Mutating a nanobody against elongation factor 1-beta

The target is elongation factor 1-beta from the DPANN group, possibly a single domain of it.

Target sequence: MAAVVSIIVKLMPESPSSDLETIKTEAKSRLEKEEAKNLSFEEKPIAFGLKALYIKFALDEQKGTDTIESILSTIKEVSSVTIEDYRRAFG

Starting nanobody, numbered sequentially: EVQLVESGGGLVQPGGSLTLSCAASGFTDNDYHAAWYRQAPGKKRELVAFILTSGTTYYMDSVKGRFTISRDNAKNSVYLQMNSLRAEDTAVYYCAAAGPSSDPISWGQGTLVTVSS

Folding the sequences together gives this model.
């Protein structure tokens, strides 16, 4: 039985001037290569023009979160990646 | 009600150092993000550095490595340590603060820094 997890990650840009649309496009591409499904994106203002980018997606449990953190943390203009939510479901 | 009072501005020679202070009041439990902006004559006000409630700091490229923002929650104060000052750092410096719930920015009155021989 294949298990699916629902994950929310938070990406912090390096600066308020970082191009969030480029970061979104790159994050989407990398997550799709890992077969993530049901991707959704939300920008949340923090302060002084800085916005956090939240990405929610479903992933095969066997992929592991270390892989996700690794591939997202190397995106240009991303300073940190944090797993904000992780929920397992039987599928 | 929020109040921000800057101090520490003055005349300094190129290569010198100066510490700006901002006394903040009206925020509960130090629950605010703080920033320094500056405005040089004939230019728009620009963000210099900011510090989140978490303590994470951000710097604009022109000041990285020379300026340090910090906060002292016990004193409700925010600081800007400015080292290796240059003539282009001459400006009125403003302390700014925002609450964590997308609150409007609160501004101080500004303190003048002049870097000149």
């Amino acid at each position: 039985m294949a298990a699916v997890v629902s994950i929310i990650v938070k990406l912090m840009p390096e600066s308020p001037s970082s191009d969030l649309e480029t970061i979104k496009t790159e994050a989407k591409s990398r997550l799709e290569k890992e077969e993530a499904k049901n991707l959704s994106f939300e920008e949340k203002p923090i302060a002084f023009g800085l916005k956090a980018l939240y990405i929610k997606f479903a992933l095969d449990e066997q992929k592991g979160t270390d892989t996700i953190e690794s591939i997202l943390s190397t995106i240009k203009e991303v300073s940190s990646v944090t797993i904000e939510d992780y929920r397992r479901a039987f599928g | 009600e929020v109040q921000l009072v800057e101090s520490g501005g003055g005349l300094v020679q190129p290569g010198g150092s100066l510490t700006l202070s901002c006394a903040a009041s009206g925020f509960t439990d130090n629950d605010y993000h703080a920033a320094w902006y500056r405005q040089a004559p004939g230019k728009k006000r620009e963000l210099v550095a900011f510090i989140l409630t978490s303590g994470t700091t951000y710097y604009m490229d022109s000041v990285k490595g020379r300026f340090t923002i910090s906060r002292d929650n016990a004193k409700n104060s925010v600081y800007l340590q400015m080292n290796s000052l240059r003539a282009e750092d001459t400006a009125v410096y403003y302390c700014a603060a925002a609450g964590p719930s997308s609150d409007p920015i609160s501004w101080g009155q500004g303190t003048l820094v002049t870097v000149s021989s």

Every gain, loss or lack of change described here, like every structure, is a computational estimate rather than a measurement.

Step 1 makes A35->Y in the nanobody's CDR1, with A96->E and S102->D in CDR3. Predicted affinity falls sharply. In the parent, A35 sits against target F48, A96 grazes the same ring, and S102 just reaches target P45. The variant has no reliable binding pose. A bulky ring and a negative charge beside F48 could plausibly crowd a hydrophobic site, but their effects can't be separated.

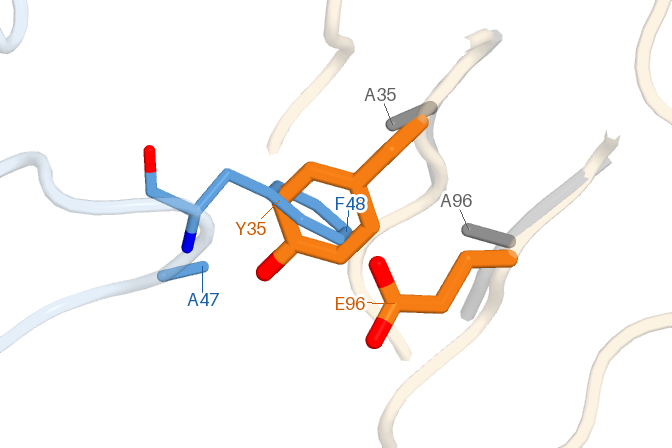
A35->Y and A96->E overlaid on the parent's pose near target A47 and F48, with old side chains gray, new ones orange and target residues blue. Dashes in these pictures mark polar contacts in a single prediction; the description keeps to bonds found in a majority of the models.

Step 2 returns to the starting design for Y58->H in CDR2 and I105->F in CDR3, and the modelled interaction gets much weaker. The pose shifts: Y58 lay against target E14 and L50, whereas H58 meets target S15 and P16. I105 rested on target F48, but F105 finds no stable partner, so a larger hydrophobic side chain does not guarantee more packing.

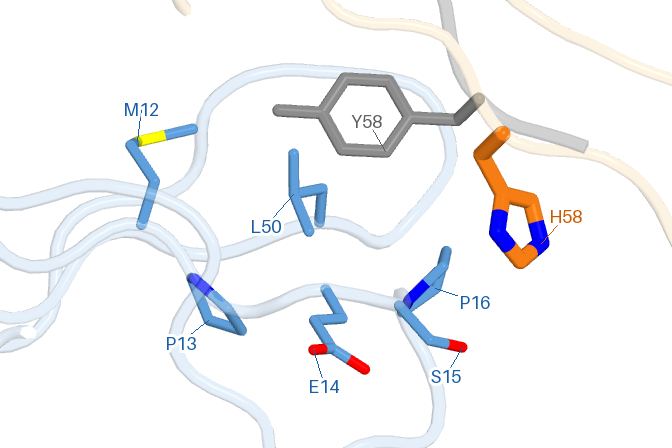
Y58->H beside target E14, S15, P16 and L50.

Step 3 rewrites part of CDR1 with H33->N, A34->D and A35->V. It comes out far behind in the prediction. All three original residues border target F48, A34 only marginally, and H33 also contacts target A47. The variant cannot be placed with confidence. Losing the histidine ring may remove useful packing, while aspartate may be hard to accommodate at 34, which probably faces the nanobody's core.

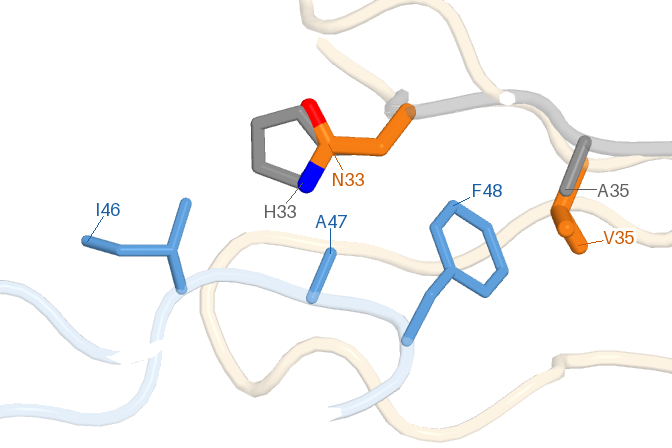
H33->N and A35->V on the parent's pose, with target I46, A47 and F48.

Step 4 pairs S102->L with I105->W in CDR3, and predicted affinity decreases steeply. W105 still lies against target F48, as isoleucine did, while L102 loses serine's faint contact with target P45. These small contact changes don't explain so large a drop.

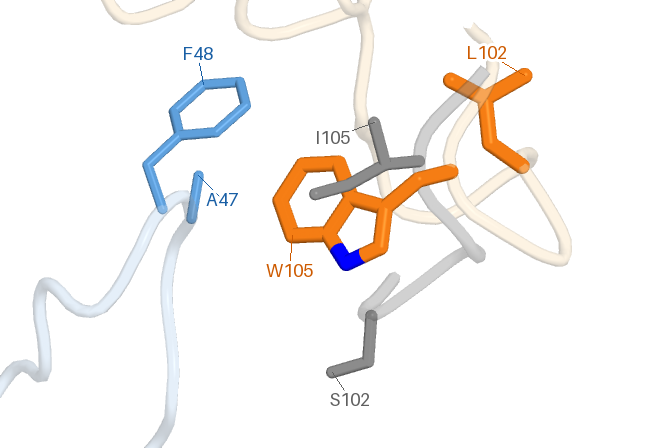
S102->L and I105->W with target A47 and F48, the parent overlaid on the variant's pose.

With A34->S, F50->R and A98->K, one in each CDR, step 5 gives a much weaker modelled interaction. The parent's F50 covers target P16, F48 and L50, and both alanines lightly touch target F48. No dependable pose emerges afterwards. A likely difficulty is that arginine and lysine bring charge to a nonpolar patch that offers little to replace their surrounding water.

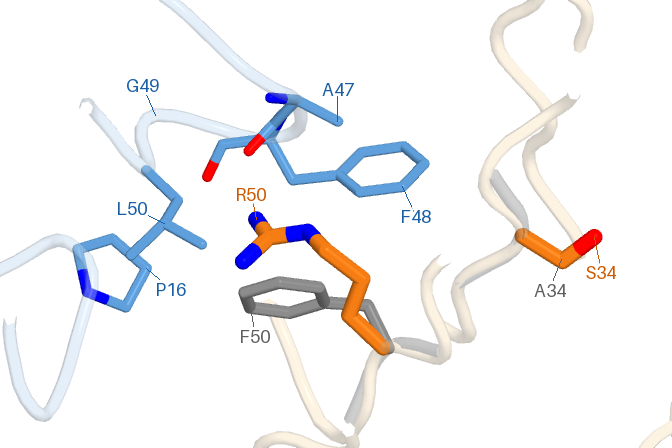
F50->R and A34->S on the parent's pose, near target P16, F48 and L50.

Step 6 tries A34->F, A96->W and S102->I, and predicted affinity falls a long way. The two alanines were at the fringe of target F48, and the serine at the fringe of target P45. Such light contact can look like room to grow, yet the variant has no convincing docked position. The aromatic rings may simply be too big for the space.

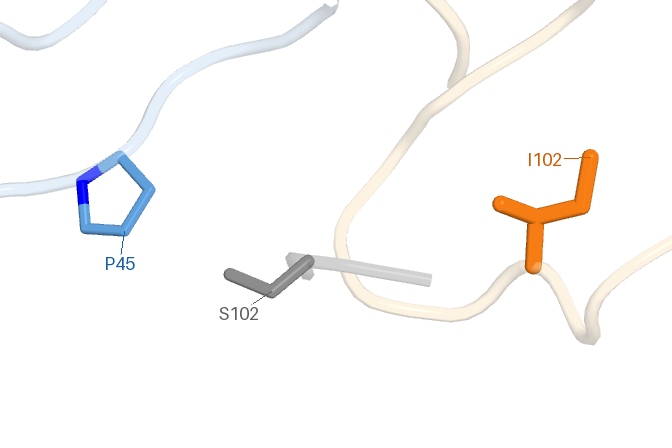
S102->I on the parent's pose, next to target P45.

Step 7 combines L52->A, Y58->M and I105->V, which leaves it far behind the parent in the prediction. L52 had contacted target I46, Y58 target E14 and L50, and I105 target F48. With all three trimmed, the pose becomes uncertain, perhaps because packing surface is removed from several parts of the interface at once.

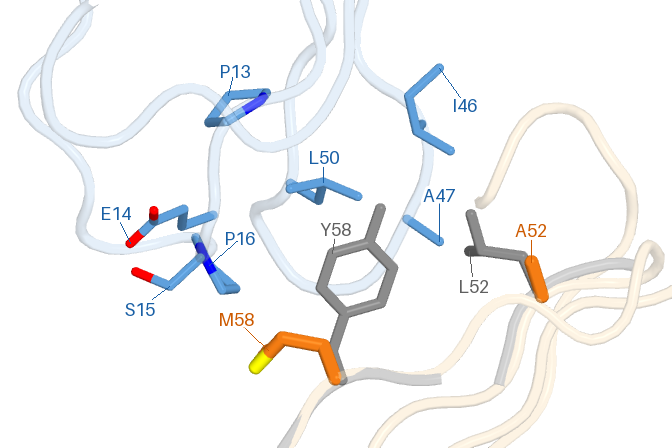
Y58->M and L52->A on the parent's pose, with target E14, I46 and L50.

In step 8 the mutations are Y58->L and S102->K. Predicted affinity decreases greatly. Position 58 trades target E14 and L50 for target S15 and P16, and K102 makes no lasting contact where serine had brushed target P45. The nanobody's framework residue L47 also comes away from target F48, suggesting a looser fit around that ring.

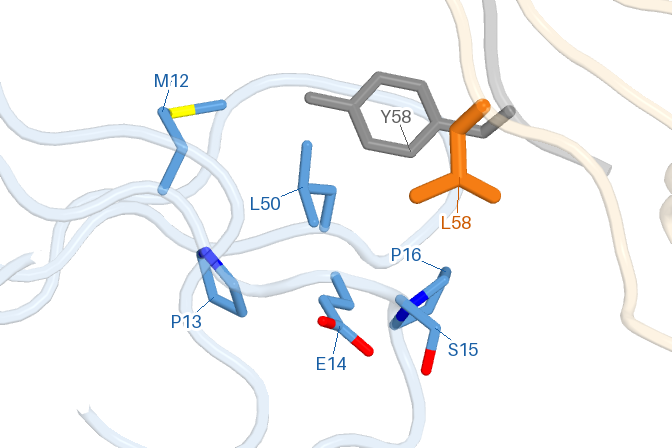
Y58->L beside target E14, S15, P16 and L50.

Step 9 introduces F50->Y and A98->L, and the modelled interaction weakens substantially. Y50 keeps the contacts with target P16, F48 and L50 and adds a hydrogen bond to the backbone of target E14, while L98 engages target F48 more fully than alanine did. But the pose moves. H33 exchanges target A47 for M12, Y58 exchanges target E14 for P16, T56 picks up target E14, and L52 leaves target I46. The rearrangement may cost more than the new contacts supply.

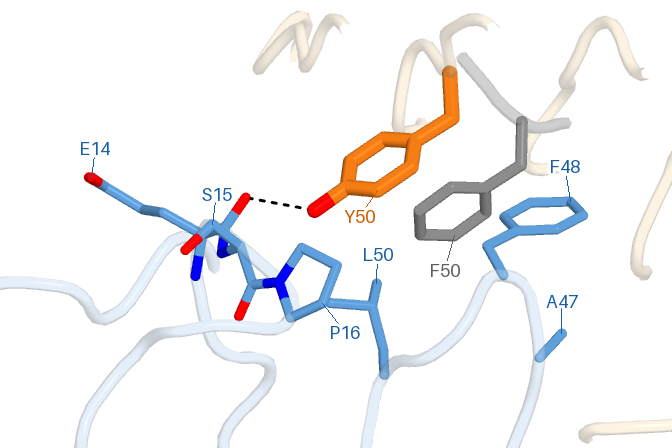
F50->Y among target E14, P16, F48 and L50.

Step 10 makes A34->V, L52->Q and Y58->W. Predicted affinity rises, and this variant becomes the parent. Where L52 lay on target I46, Q52 hydrogen-bonds to target S79 and to the backbone of target P13 and E14, while leaning on target L50. W58 rests on target S15 and P16 instead of E14 and L50, and V34 stays marginal to target F48. In the shifted pose, the nanobody's S54 and T56 also hydrogen-bond to target S79, T56 meets target E14, and H33 gives up target A47.

Glutamine's amide can both donate and accept hydrogen bonds, which would suit this polar edge, and tryptophan offers a broad face for proline. H58 and L58 reached the same target residues in variants that lost ground, so that contact alone is not enough. None of the three mutations can be credited individually.

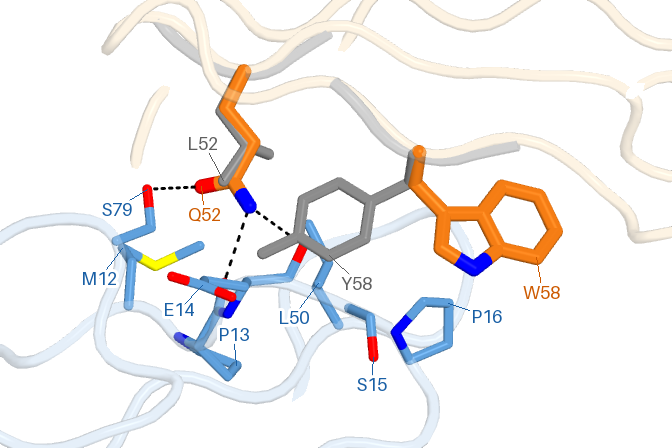
L52->Q and Y58->W with target P13, E14, S15, P16 and S79, the previous parent overlaid on the variant's pose.

Step 11 adds F50->I and S54->K in CDR2. The variant comes out ahead in the prediction, so both are carried forward in the new parent. I50 covers target P16, F48 and L50, just as phenylalanine did. K54 gives up serine's hydrogen bond to target S79 and only skims target S80, while over in CDR3, S102 gains a hydrogen bond to the backbone of target P45. Isoleucine may fit the patch more comfortably, but the contacts don't reveal which mutation is responsible.

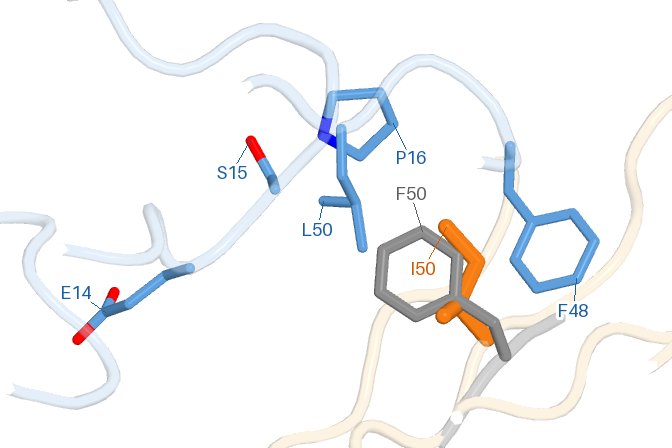
F50->I with target P16, F48 and L50.

Step 12 applies I50->V and S101->G to this parent, and predicted affinity falls heavily. Valine, one carbon smaller, keeps target F48 but no longer reaches target P16 or L50. S101 had glancing contacts with target K10, I46 and Y54, of which glycine retains only I46, and the bond from S102 to target P45 disappears. Both a less filled hydrophobic patch and a more flexible CDR3 could contribute.

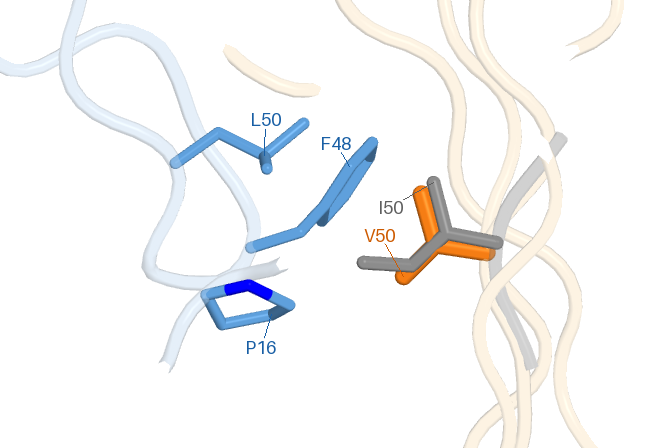
I50->V with target P16, F48 and L50.

Step 13 puts P100->F and S101->W into CDR3. The modelled interaction gets weaker. The backbone of P100 had hydrogen-bonded to target K10, whereas F100 merely grazes target I46. W101 swaps serine's light contacts for packing against target K44, and S102 loses its bond to target P45. The rings seem to disturb the loop shape that supports those hydrogen bonds.

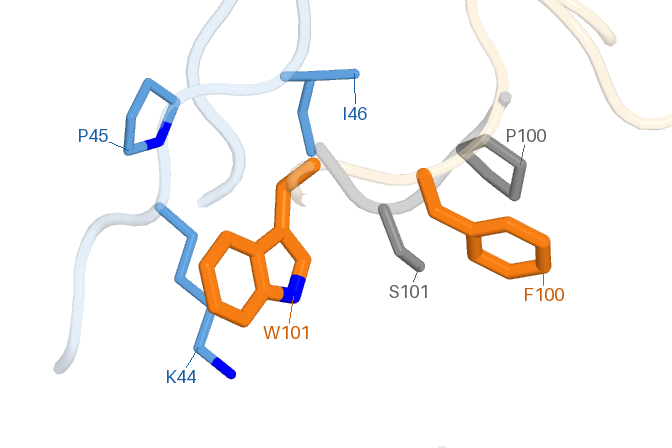
S101->W and P100->F near target K44, P45 and I46, the parent overlaid on the variant's pose.

Step 14 brings Q52->L, T56->S and A98->K, with a large decrease in predicted affinity. L52 lies against target I46 and L50 but cannot make glutamine's hydrogen bonds to target P13 and S79. S56 loses threonine's hold on target E14 and S79. Position 98 moves from target F48 to A47, which H33 now contacts too. Further off, I50 leaves target P16, and the CDR3 bonds to target K10 and P45 are gone, so the disruption spans the interface.

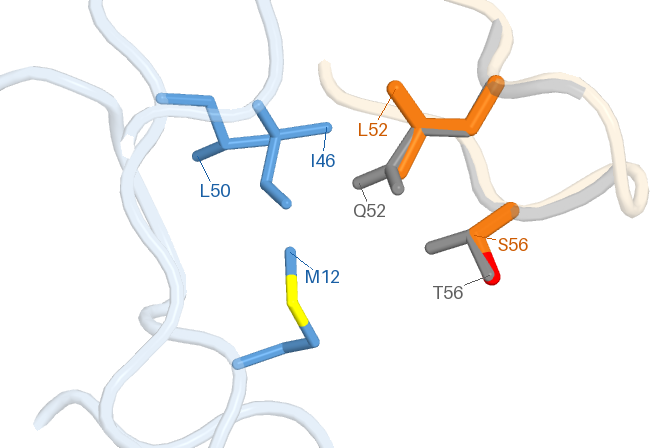
Q52->L and T56->S near target M12, I46 and L50, the parent overlaid on the variant's pose.

For step 15, W58->E is paired with S102->L, and the result lands far behind in the prediction. The mutations remove the ring that covered target S15 and P16 and the serine that bonded to the backbone of target P45. No trustworthy pose remains. Glutamate might also be repelled by nearby target E14, though that is only an inference.

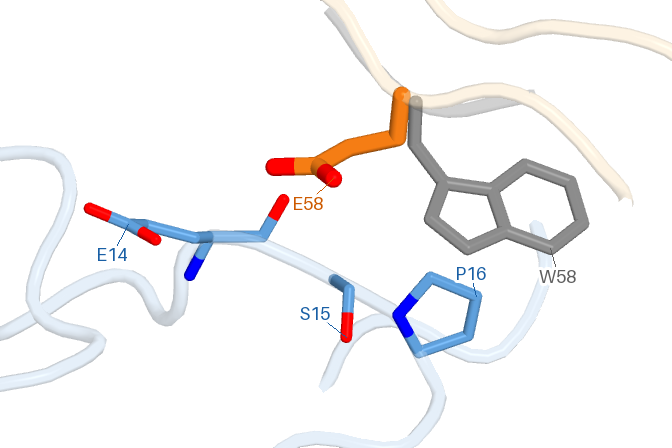
W58->E on the parent's pose, beside target E14, S15 and P16.

Step 16 makes Q52->L and T56->S while leaving A98 alone. Predicted affinity falls sharply. L52 is only in faint contact with target P13, L50 and S79, S56 scarcely reaches target S79, and the hydrogen bonds from both positions vanish. So this pair is damaging even without the lysine of step 14. That supports a role for the polar CDR2 contacts, although it doesn't separate 52 from 56.

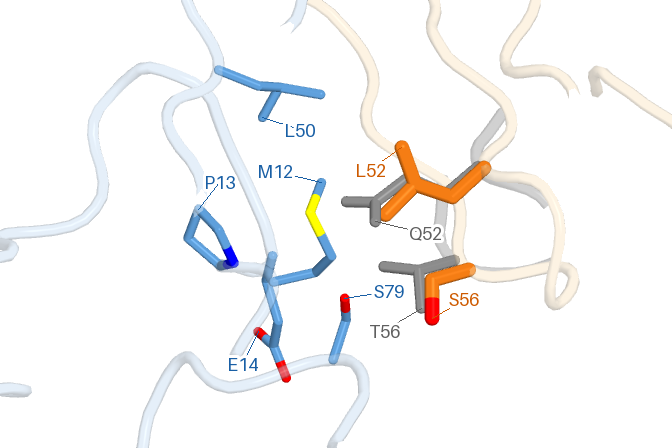
Q52->L and T56->S with target P13, E14, L50 and S79.

Step 17 tests Q52->Y, A96->L and S102->Q, and the modelled interaction becomes far weaker. In the parent, Q52 bridges target P13 and S79, A96 sits against target F48, and S102 bonds to target P45. Each replacement is larger, and the variant cannot be positioned reliably. Crowding and lost hydrogen-bond geometry are both plausible causes.

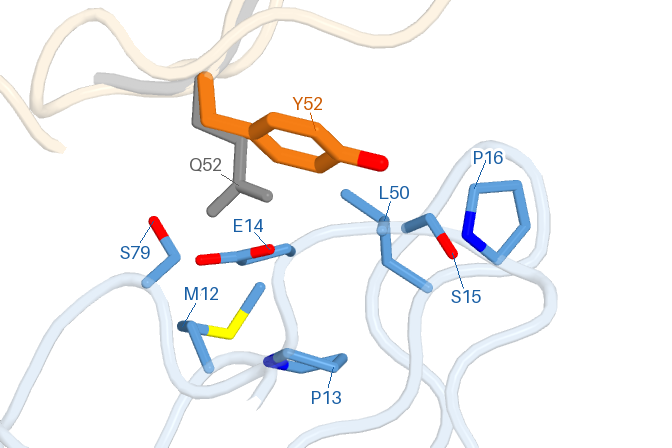
Q52->Y on the parent's pose, near target P13, E14, L50 and S79.

The best design overall is the one from step 11, carrying A34->V, F50->I, L52->Q, S54->K and Y58->W. Its predicted affinity is far above that of the start, and its interface is modelled with confidence.

Final sequence: EVQLVESGGGLVQPGGSLTLSCAASGFTDNDYHVAWYRQAPGKKRELVAIIQTKGTTWYMDSVKGRFTISRDNAKNSVYLQMNSLRAEDTAVYYCAAAGPSSDPISWGQGTLVTVSS

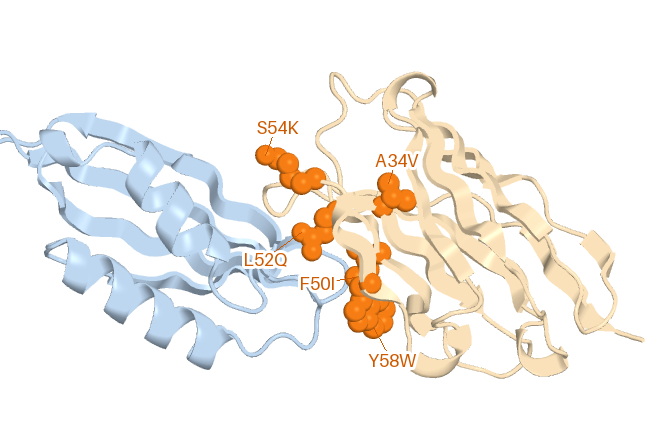
The whole final complex, with the target pale blue, the nanobody pale orange and side chains that differ from the start as orange spheres.

What the predictions favor against this target is a snug, mostly nonpolar pocket around its F48, lined by the nanobody's H33, A35, Y37, L47, I50, A96, A98 and I105. They favor keeping alanine at 35, 96 and 98 and isoleucine at 105. Nanobody position 50 appears to need a hydrophobic side chain long enough to span target P16, F48 and L50, as isoleucine does.

Around the pocket, the predictions favor well-placed hydrogen bonds: Q52 to target P13 and S79, T56 to target S79, the P100 backbone to target K10, and a small serine at 102 to the backbone of target P45. The preferred design also lays a broad aromatic, W58, over target S15 and P16.

They disfavor charge or extra bulk around target F48, loss of the Q52 and T56 pairing, and large side chains at nanobody positions 100 to 102. Since every step changes several residues together, these preferences are better supported as a pattern than as rules for single positions.